Nanobody mutations against a PepSY and peptidase M4 protein

The target is the propeptide PepSY and peptidase M4 protein from Ancylobacter: MTRTTSIPASFLASLLALAFLSTPLSAQATIGIDEALTIARAQGMTVVAKLEHEHEKGVSKWEAEGLGADGKKMEIEIDAVSGKILKKDVK

The starting nanobody, numbered sequentially along its chain: QVQLAESGGGLVQPGGSLRLSCSASGGISSIRLVGWYRQAPGKQRELVASILLFSGGRTNYADSVKGRFTISRDNVEKRVYLEMNNLKPEDTAVYYCNAMNALDDYWGQGTQVTVSS

Predicted complex (target, then binder):
């Protein structure tokens, strides 16, 4: 086994831990389909007819289409990273 | 079966603060989202704030409460809070805790919040 630095193992572990803490966005950042469905229902979509994950120009979002409790058509876009409502249209 | 109980409502002057609490019991392992809804007299019930339980506590707020209300959770005690600051008369309503997954939703009995001089 070759050692490439004189830095103590604790310093190397700390640097790797910091890099680990700062980088893996994709595994922790996106919400799953069950969470997207639940958010759409919380926004008033009582019947979810379509739910689609879109990734376009570096933006990841969930697009939900369906009906509200009053039977009106609804369309909701959810940021797949933050879970924020990007758009909510009720016809 | 999930049972929800709200507390922390009451009468407060404009500009004041209240903290609502929602506690849950029963089979809550499938719950994905907790929300606070409110219904004022003559109005439809509206979602005020929501929090995802398993995705880093991601939140959403109604535009009318952004910057004034904060939803948070205590994972150990299985409680969700709504901290309401800078309250206005238009915030007067019955506030309901709601717990949801993709298929089911459960409601508390509601707690009255009244903002009045």
């Amino acid at each position: 086994m070759t050692r490439t630095t004189s830095i103590p193992a604790s310093f190397l572990a700390s640097l790797l831990a910091l890099a680990f803490l700062s980088t893996p966005l994709s595994a922790q950042a996106t919400i799953g389909i069950d969470e997207a469905l639940t958010i759409a229902r919380a926004q008033g979509m009582t019947v979810v007819a379509k739910l689609e994950h879109e990734h376009e120009k570096g933006v990841s979002k969930w697009e939900a289409e369906g009906l509200g409790a009053d039977g009106k058509k609804m369309e909701i876009e959810i940021d797949a990273v933050s879970g924020k409502i990007l758009k909510k249209d009720v016809k | 079966q999930v049972q929800l109980a709200e507390s922390g409502g009451g009468l407060v002057q404009p500009g004041g603060s209240l903290r609502l609490s929602c506690s849950a019991s029963g089979g809550i392992s499938s719950i994905r989202l907790v929300g606070w809804y409110r219904q004022a007299p003559g109005k439809q019930r509206e979602l005020v704030a929501s929090i995802l339980l398993f995705s880093g506590g991601r939140t959403n707020y109604a535009d009318s409460v952004k910057g004034r209300f904060t939803i948070s959770r205590d994972n150990v005690e299985k409680r969700v809070y709504l901290e309401m600051n800078n309250l206005k008369p238009e915030d007067t309503a019955v506030y309901y805790c709601n717990a949801m997954n993709a298929l089911d939703d459960y409601w508390g009995q509601g707690t009255q919040v009244t903002v009045s001089s």

All structures here are computer models, and every effect on binding is predicted from them rather than measured.

Against the target, T59I makes for a worse predicted binder than the starting design. The nanobody's Thr59, in CDR2, has no steady contact with the target, yet with isoleucine there the complex cannot be placed reliably. The contacts do not explain the loss.

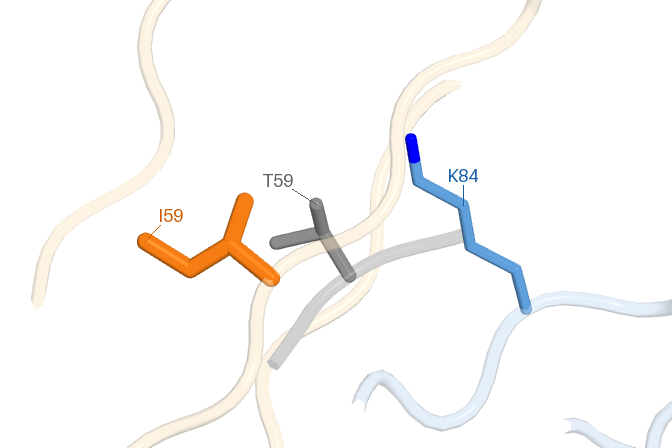
T59I near target Lys84, with the old side chain in gray, the new one in orange and target residues in blue. Only one of the repeated predictions is pictured each time, with dashes for its possible hydrogen bonds; some don't hold up in repeat predictions, and the text doesn't count them.

Of the running best and the M100L variant, the running best is predicted to bind far better. Met100, in CDR3, lies against the target's helical residues Arg41 and Ala42, and leucine yields no dependable binding mode. Both are hydrophobic, so the branched shape of leucine may be the difficulty.

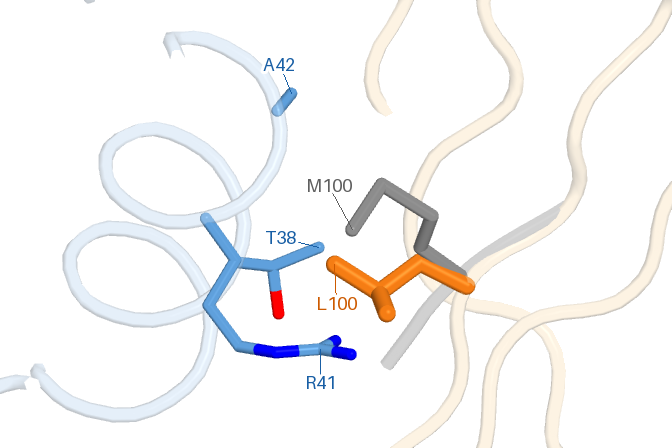
M100L laid onto the earlier pose, beside target Thr38, Arg41 and Ala42.

The M100T variant, set against the running best, is a much weaker binder in the prediction, and its placement is also uncertain. Threonine is short and branches close to the backbone. Together with leucine, it suggests that lying along target Arg41 and Ala42 takes a long, flexible chain.

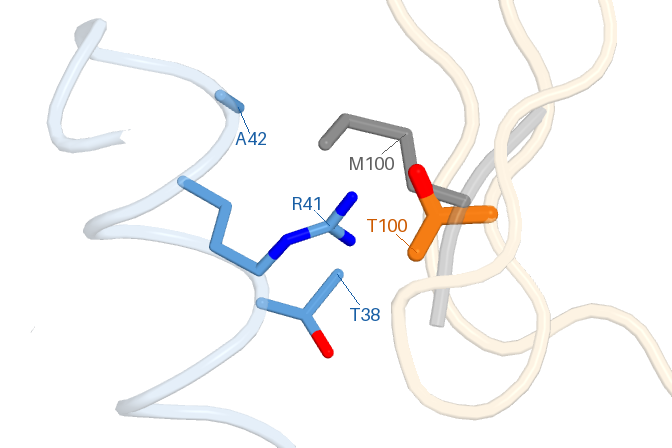
M100T laid onto the earlier pose, beside target Thr38, Arg41 and Ala42.

R58K leaves predicted binding about unchanged. In CDR2, Arg58 rests against Ser82 of a target loop, while lysine rests against Lys84 of the same loop. One long, positive side chain apparently serves as well as the other, and Arg58 stays.

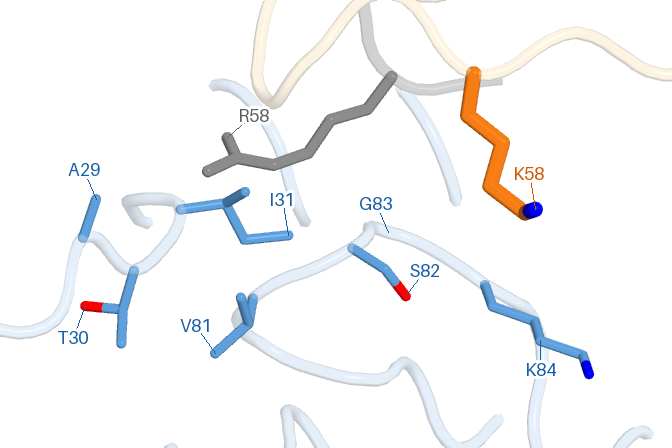
R58K beside the target loop from Val81 to Lys84.

Between the running best and the L103E variant, the prediction favors the running best by a wide margin. Leu103, in CDR3, makes a backbone hydrogen bond to target Arg41. Glutamate might seem a natural partner for arginine, but no convincing complex emerges. Placed just before the nanobody's Asp104 and Asp105, another acid may upset the loop's conformation.

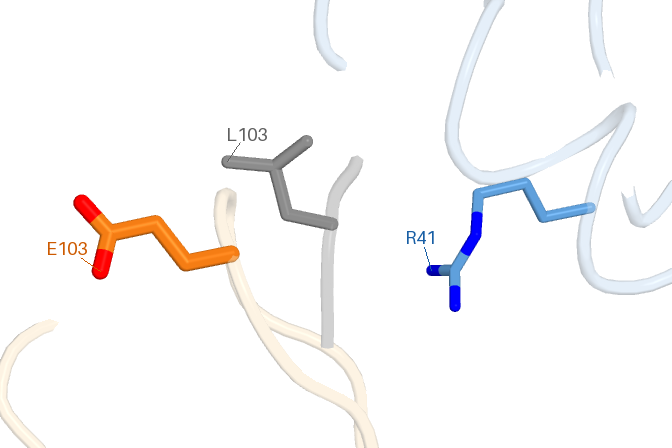
L103E laid onto the earlier pose, next to target Arg41.

The R58F variant is a stronger predicted binder and becomes the running best. Phenylalanine lies against target Lys84, where arginine touched Ser82. The nanobody's Leu52 gains contact with target Gly83, although its Arg32 loses a salt bridge to target Asp34. Lysine at 58 also reached Lys84 without benefit, so the gain may come from the ring's broad surface or from removing a positive charge near that target lysine.

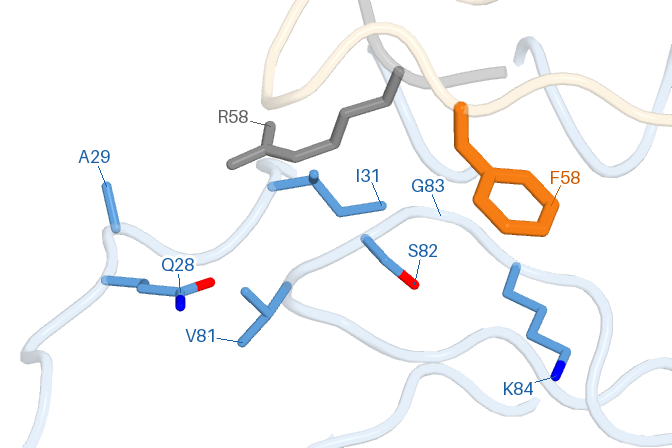
R58F beside target Ser82, Gly83 and Lys84.

L33R makes for an essentially unchanged binder in the models. Leu33, in CDR1, touches target Thr38 and Ala42, and arginine keeps only Ala42. The salt bridge from the nanobody's Arg32 to target Asp34 returns, perhaps offsetting the lost contact. Leu33 is retained.

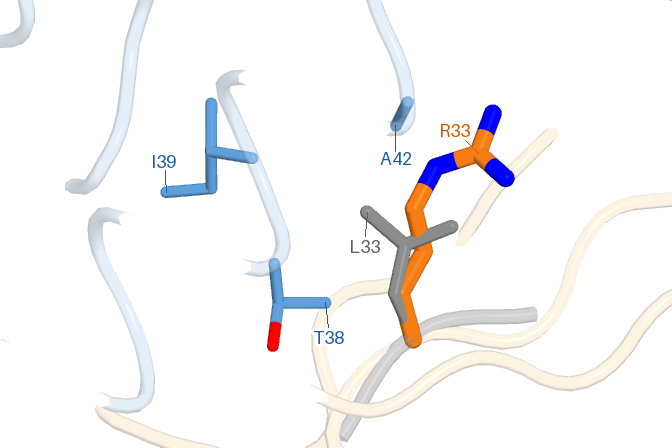
L33R beside target Thr38, Ile39 and Ala42.

Of the running best and the L52N variant, neither is predicted to bind better. Leu52, in CDR2, sits against target Ile39 and Gly83, whereas the polar asparagine only grazes these and Ser82. The nanobody's Leu33 picks up contact with Ile39, which may compensate. The mutation is not kept.

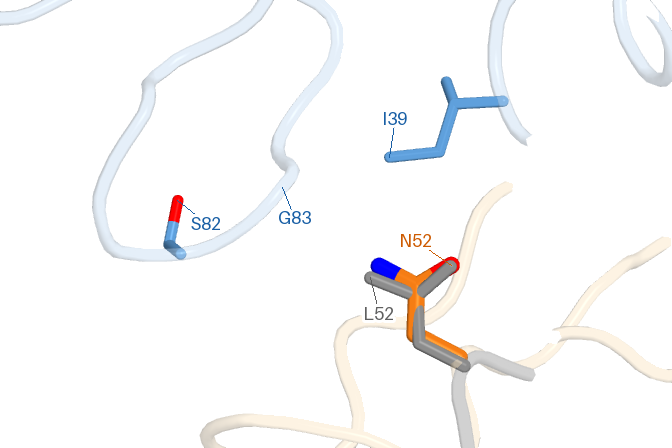
L52N among target Ile39, Ser82 and Gly83.

The N101F variant is expected to bind more weakly than the running best. Asn101, in CDR3, forms a backbone hydrogen bond with target Arg41, and with phenylalanine the model finds no reliable arrangement. A bulky ring may prevent the loop from approaching the helix closely enough.

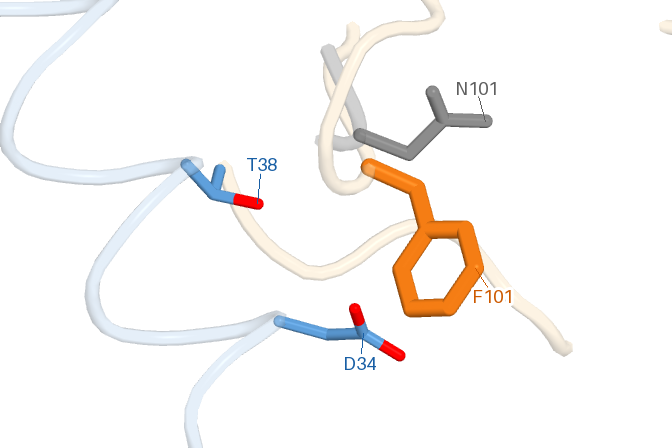
N101F near target Asp34 and Thr38.

A102P makes for a worse predicted binder. Ala102, in CDR3, nestles against target Asp34 and Leu37 and makes backbone hydrogen bonds to Thr38 and Arg41. Proline keeps all but the Thr38 bond, as would fit its lack of an amide hydrogen. Other nanobody residues shift too: Arg32 regains target Asp34, Leu33 trades Thr38 for Ile39, Leu52 leaves Gly83 and Phe54 leaves Ile31.

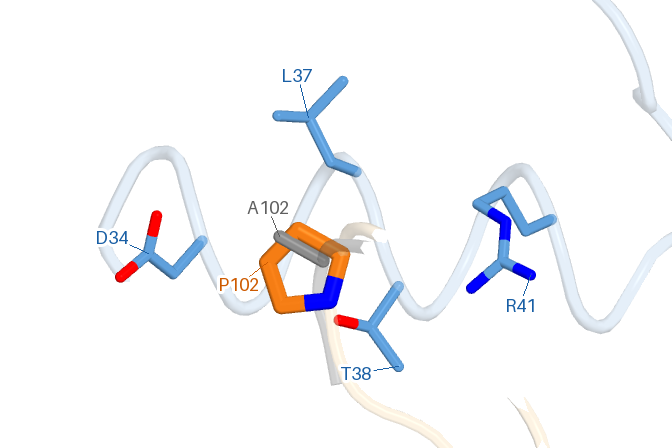
A102P with the old binder laid onto the new pose, beside target Asp34, Leu37, Thr38 and Arg41.

Between the running best and the R32Y variant, the running best is by far the better predicted binder. Arg32, in CDR1, lies against target Glu35 and Thr38 and forms a salt bridge with Glu35. With tyrosine, the docking becomes uncertain. A neutral ring cannot supply that charge pairing, which probably matters beside the target's acidic Asp34 and Glu35.

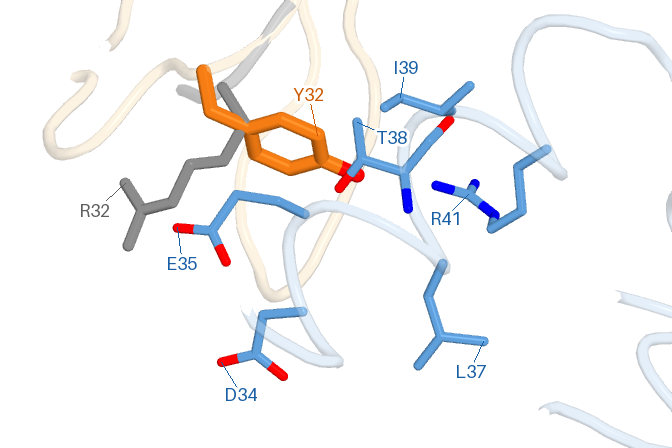
R32Y laid onto the earlier pose, near target Asp34, Glu35 and Thr38.

The L33F variant is computed to be equivalent to the running best and is not adopted. Like arginine, phenylalanine keeps leucine's contact with target Ala42 and gives up Thr38. The salt bridge from the nanobody's Asp105 to target Arg41 also disappears. Position 33 seems to tolerate quite different large side chains.

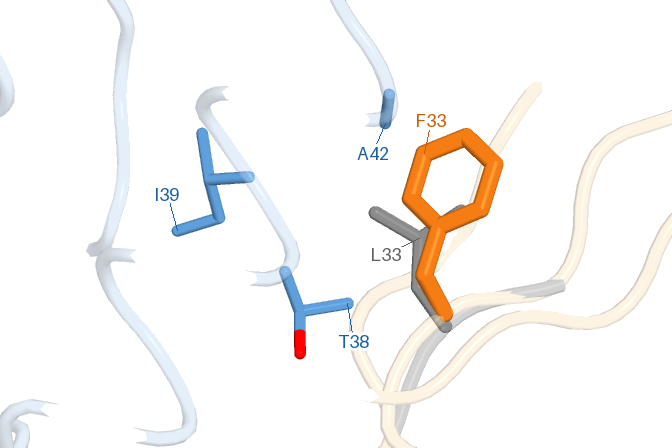
L33F beside target Thr38, Ile39 and Ala42.

N101R makes for a far worse binder in the prediction. Asn101 supplies a backbone hydrogen bond to target Arg41, while the arginine variant has no trustworthy placement. Since phenylalanine also hurts, size is a plausible shared cause, and positive charge near Arg41 could add to the penalty.

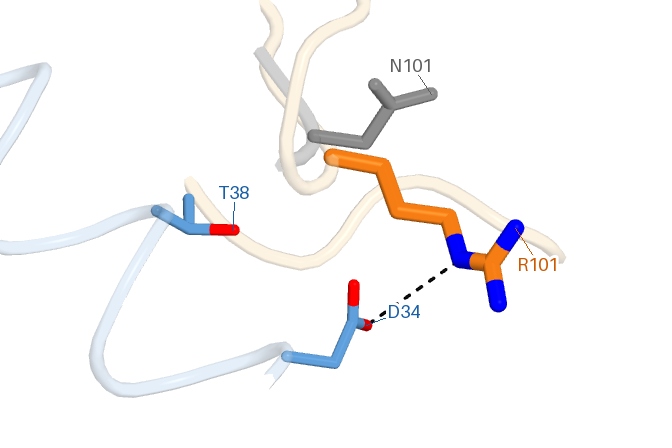
N101R near target Asp34 and Thr38.

Of the running best and the variant carrying L52N and F54R, the running best is predicted to bind better. Asn52 again makes only glancing contacts. Phe54, also in CDR2, covers target Ile31, Glu35 and Ile39, but arginine merely brushes Glu35. The nanobody's Ser55 swaps its hydrogen bond to the backbone of target Val81 for one to Glu35, while Arg32 gains target Asp34 and Leu33 gains Ile39. Because L52N alone is neutral, losing the ring from the target's isoleucines is the likelier cause.

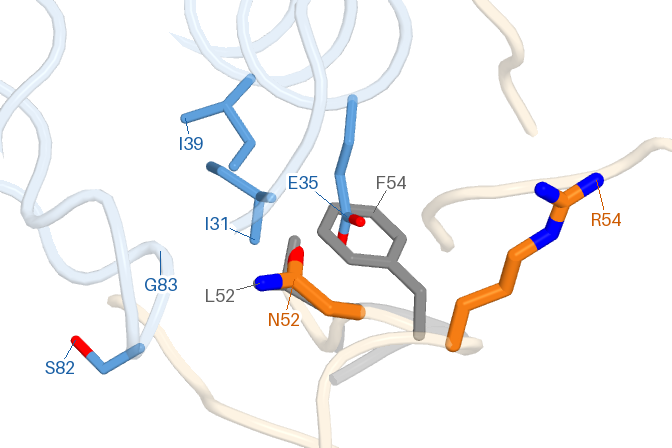
L52N and F54R near target Ile31, Glu35, Ile39, Ser82 and Gly83.

The variant with F58E and M100K is a stronger predicted binder, and both mutations are carried forward. Glu58 keeps phenylalanine's contact with target Lys84 and adds Gly83. Its charge could suit that lysine, though no salt bridge appears. Lys100, long and unbranched like methionine, keeps target Arg41 and Ala42 and adds Thr38, despite bringing a like charge close to Arg41. Neither mutation is tested alone, so the credit belongs to the pair.

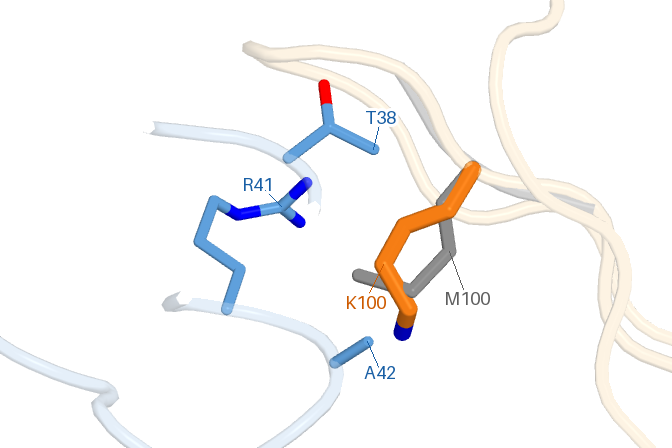
M100K beside target Thr38, Arg41 and Ala42.

Together, S55D and L103G make for a much worse predicted binder, with no well-defined complex. Ser55, in CDR2, hydrogen bonds to the backbone of target Val81, while Leu103 now makes only slight contact with target Arg41. Aspartate lacks serine's hydroxyl donor, and glycine could loosen CDR3. Either or both could be responsible.

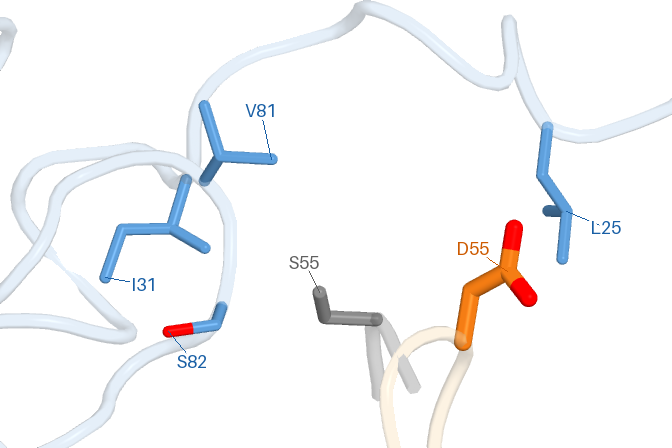
S55D laid onto the earlier pose, near target Ile31, Val81 and Ser82.

Of the running best and the L52I variant, the variant is the better predicted binder and is kept. Isoleucine retains leucine's contact with target Ile39 and lets go of Gly83. In CDR3, Asn101 gains a backbone hydrogen bond to target Thr38, and Lys100 no longer holds its charge close to target Arg41. The benefit may therefore come from a small reseating of the whole nanobody.

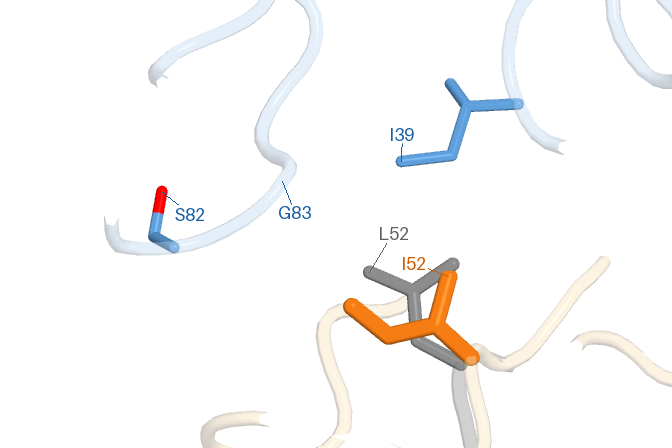
L52I beside target Ile39, Ser82 and Gly83.

The best design overall carries L52I, R58E and M100K relative to the start. It is predicted to bind far better than the starting nanobody, with moderate confidence in the modelled interface.

Its sequence is: QVQLAESGGGLVQPGGSLRLSCSASGGISSIRLVGWYRQAPGKQRELVASIILFSGGETNYADSVKGRFTISRDNVEKRVYLEMNNLKPEDTAVYYCNAKNALDDYWGQGTQVTVSS

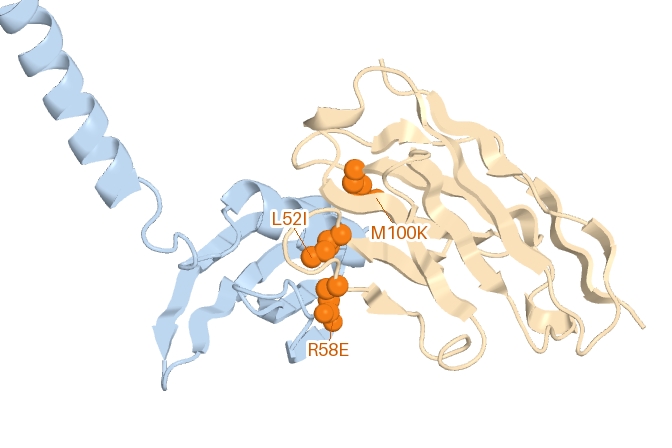
The final complex, with the target in pale blue, the nanobody in pale orange and the side chains that differ from the start as orange spheres.

For this target, the predictions favor a CDR3 that fits closely along the helix from Asp34 to Ala42. That means a long, unbranched side chain at nanobody position 100, compact Asn101 and Ala102 for backbone hydrogen bonding, and Leu103 left in place. The nanobody's Asp105 pairs with target Arg41, although one variant loses that bridge without evident cost. In CDR1, the models favor positive Arg32 facing the target's acidic residues, while position 33 is permissive.

In CDR2, they favor Phe54 over target Ile31 and Ile39, isoleucine at 52 against Ile39, and probably Ser55 for its bond to the target's Val81 backbone. Beside target Lys84, position 58 does better with phenylalanine than with a positive residue, and glutamate does better again when accompanied by Lys100. The changes to avoid, by these predictions, are branched residues at 100, bulky ones at 101, proline at 102, glutamate at 103, tyrosine at 32, isoleucine at 59, the combination of S55D and L103G, and probably arginine at 54.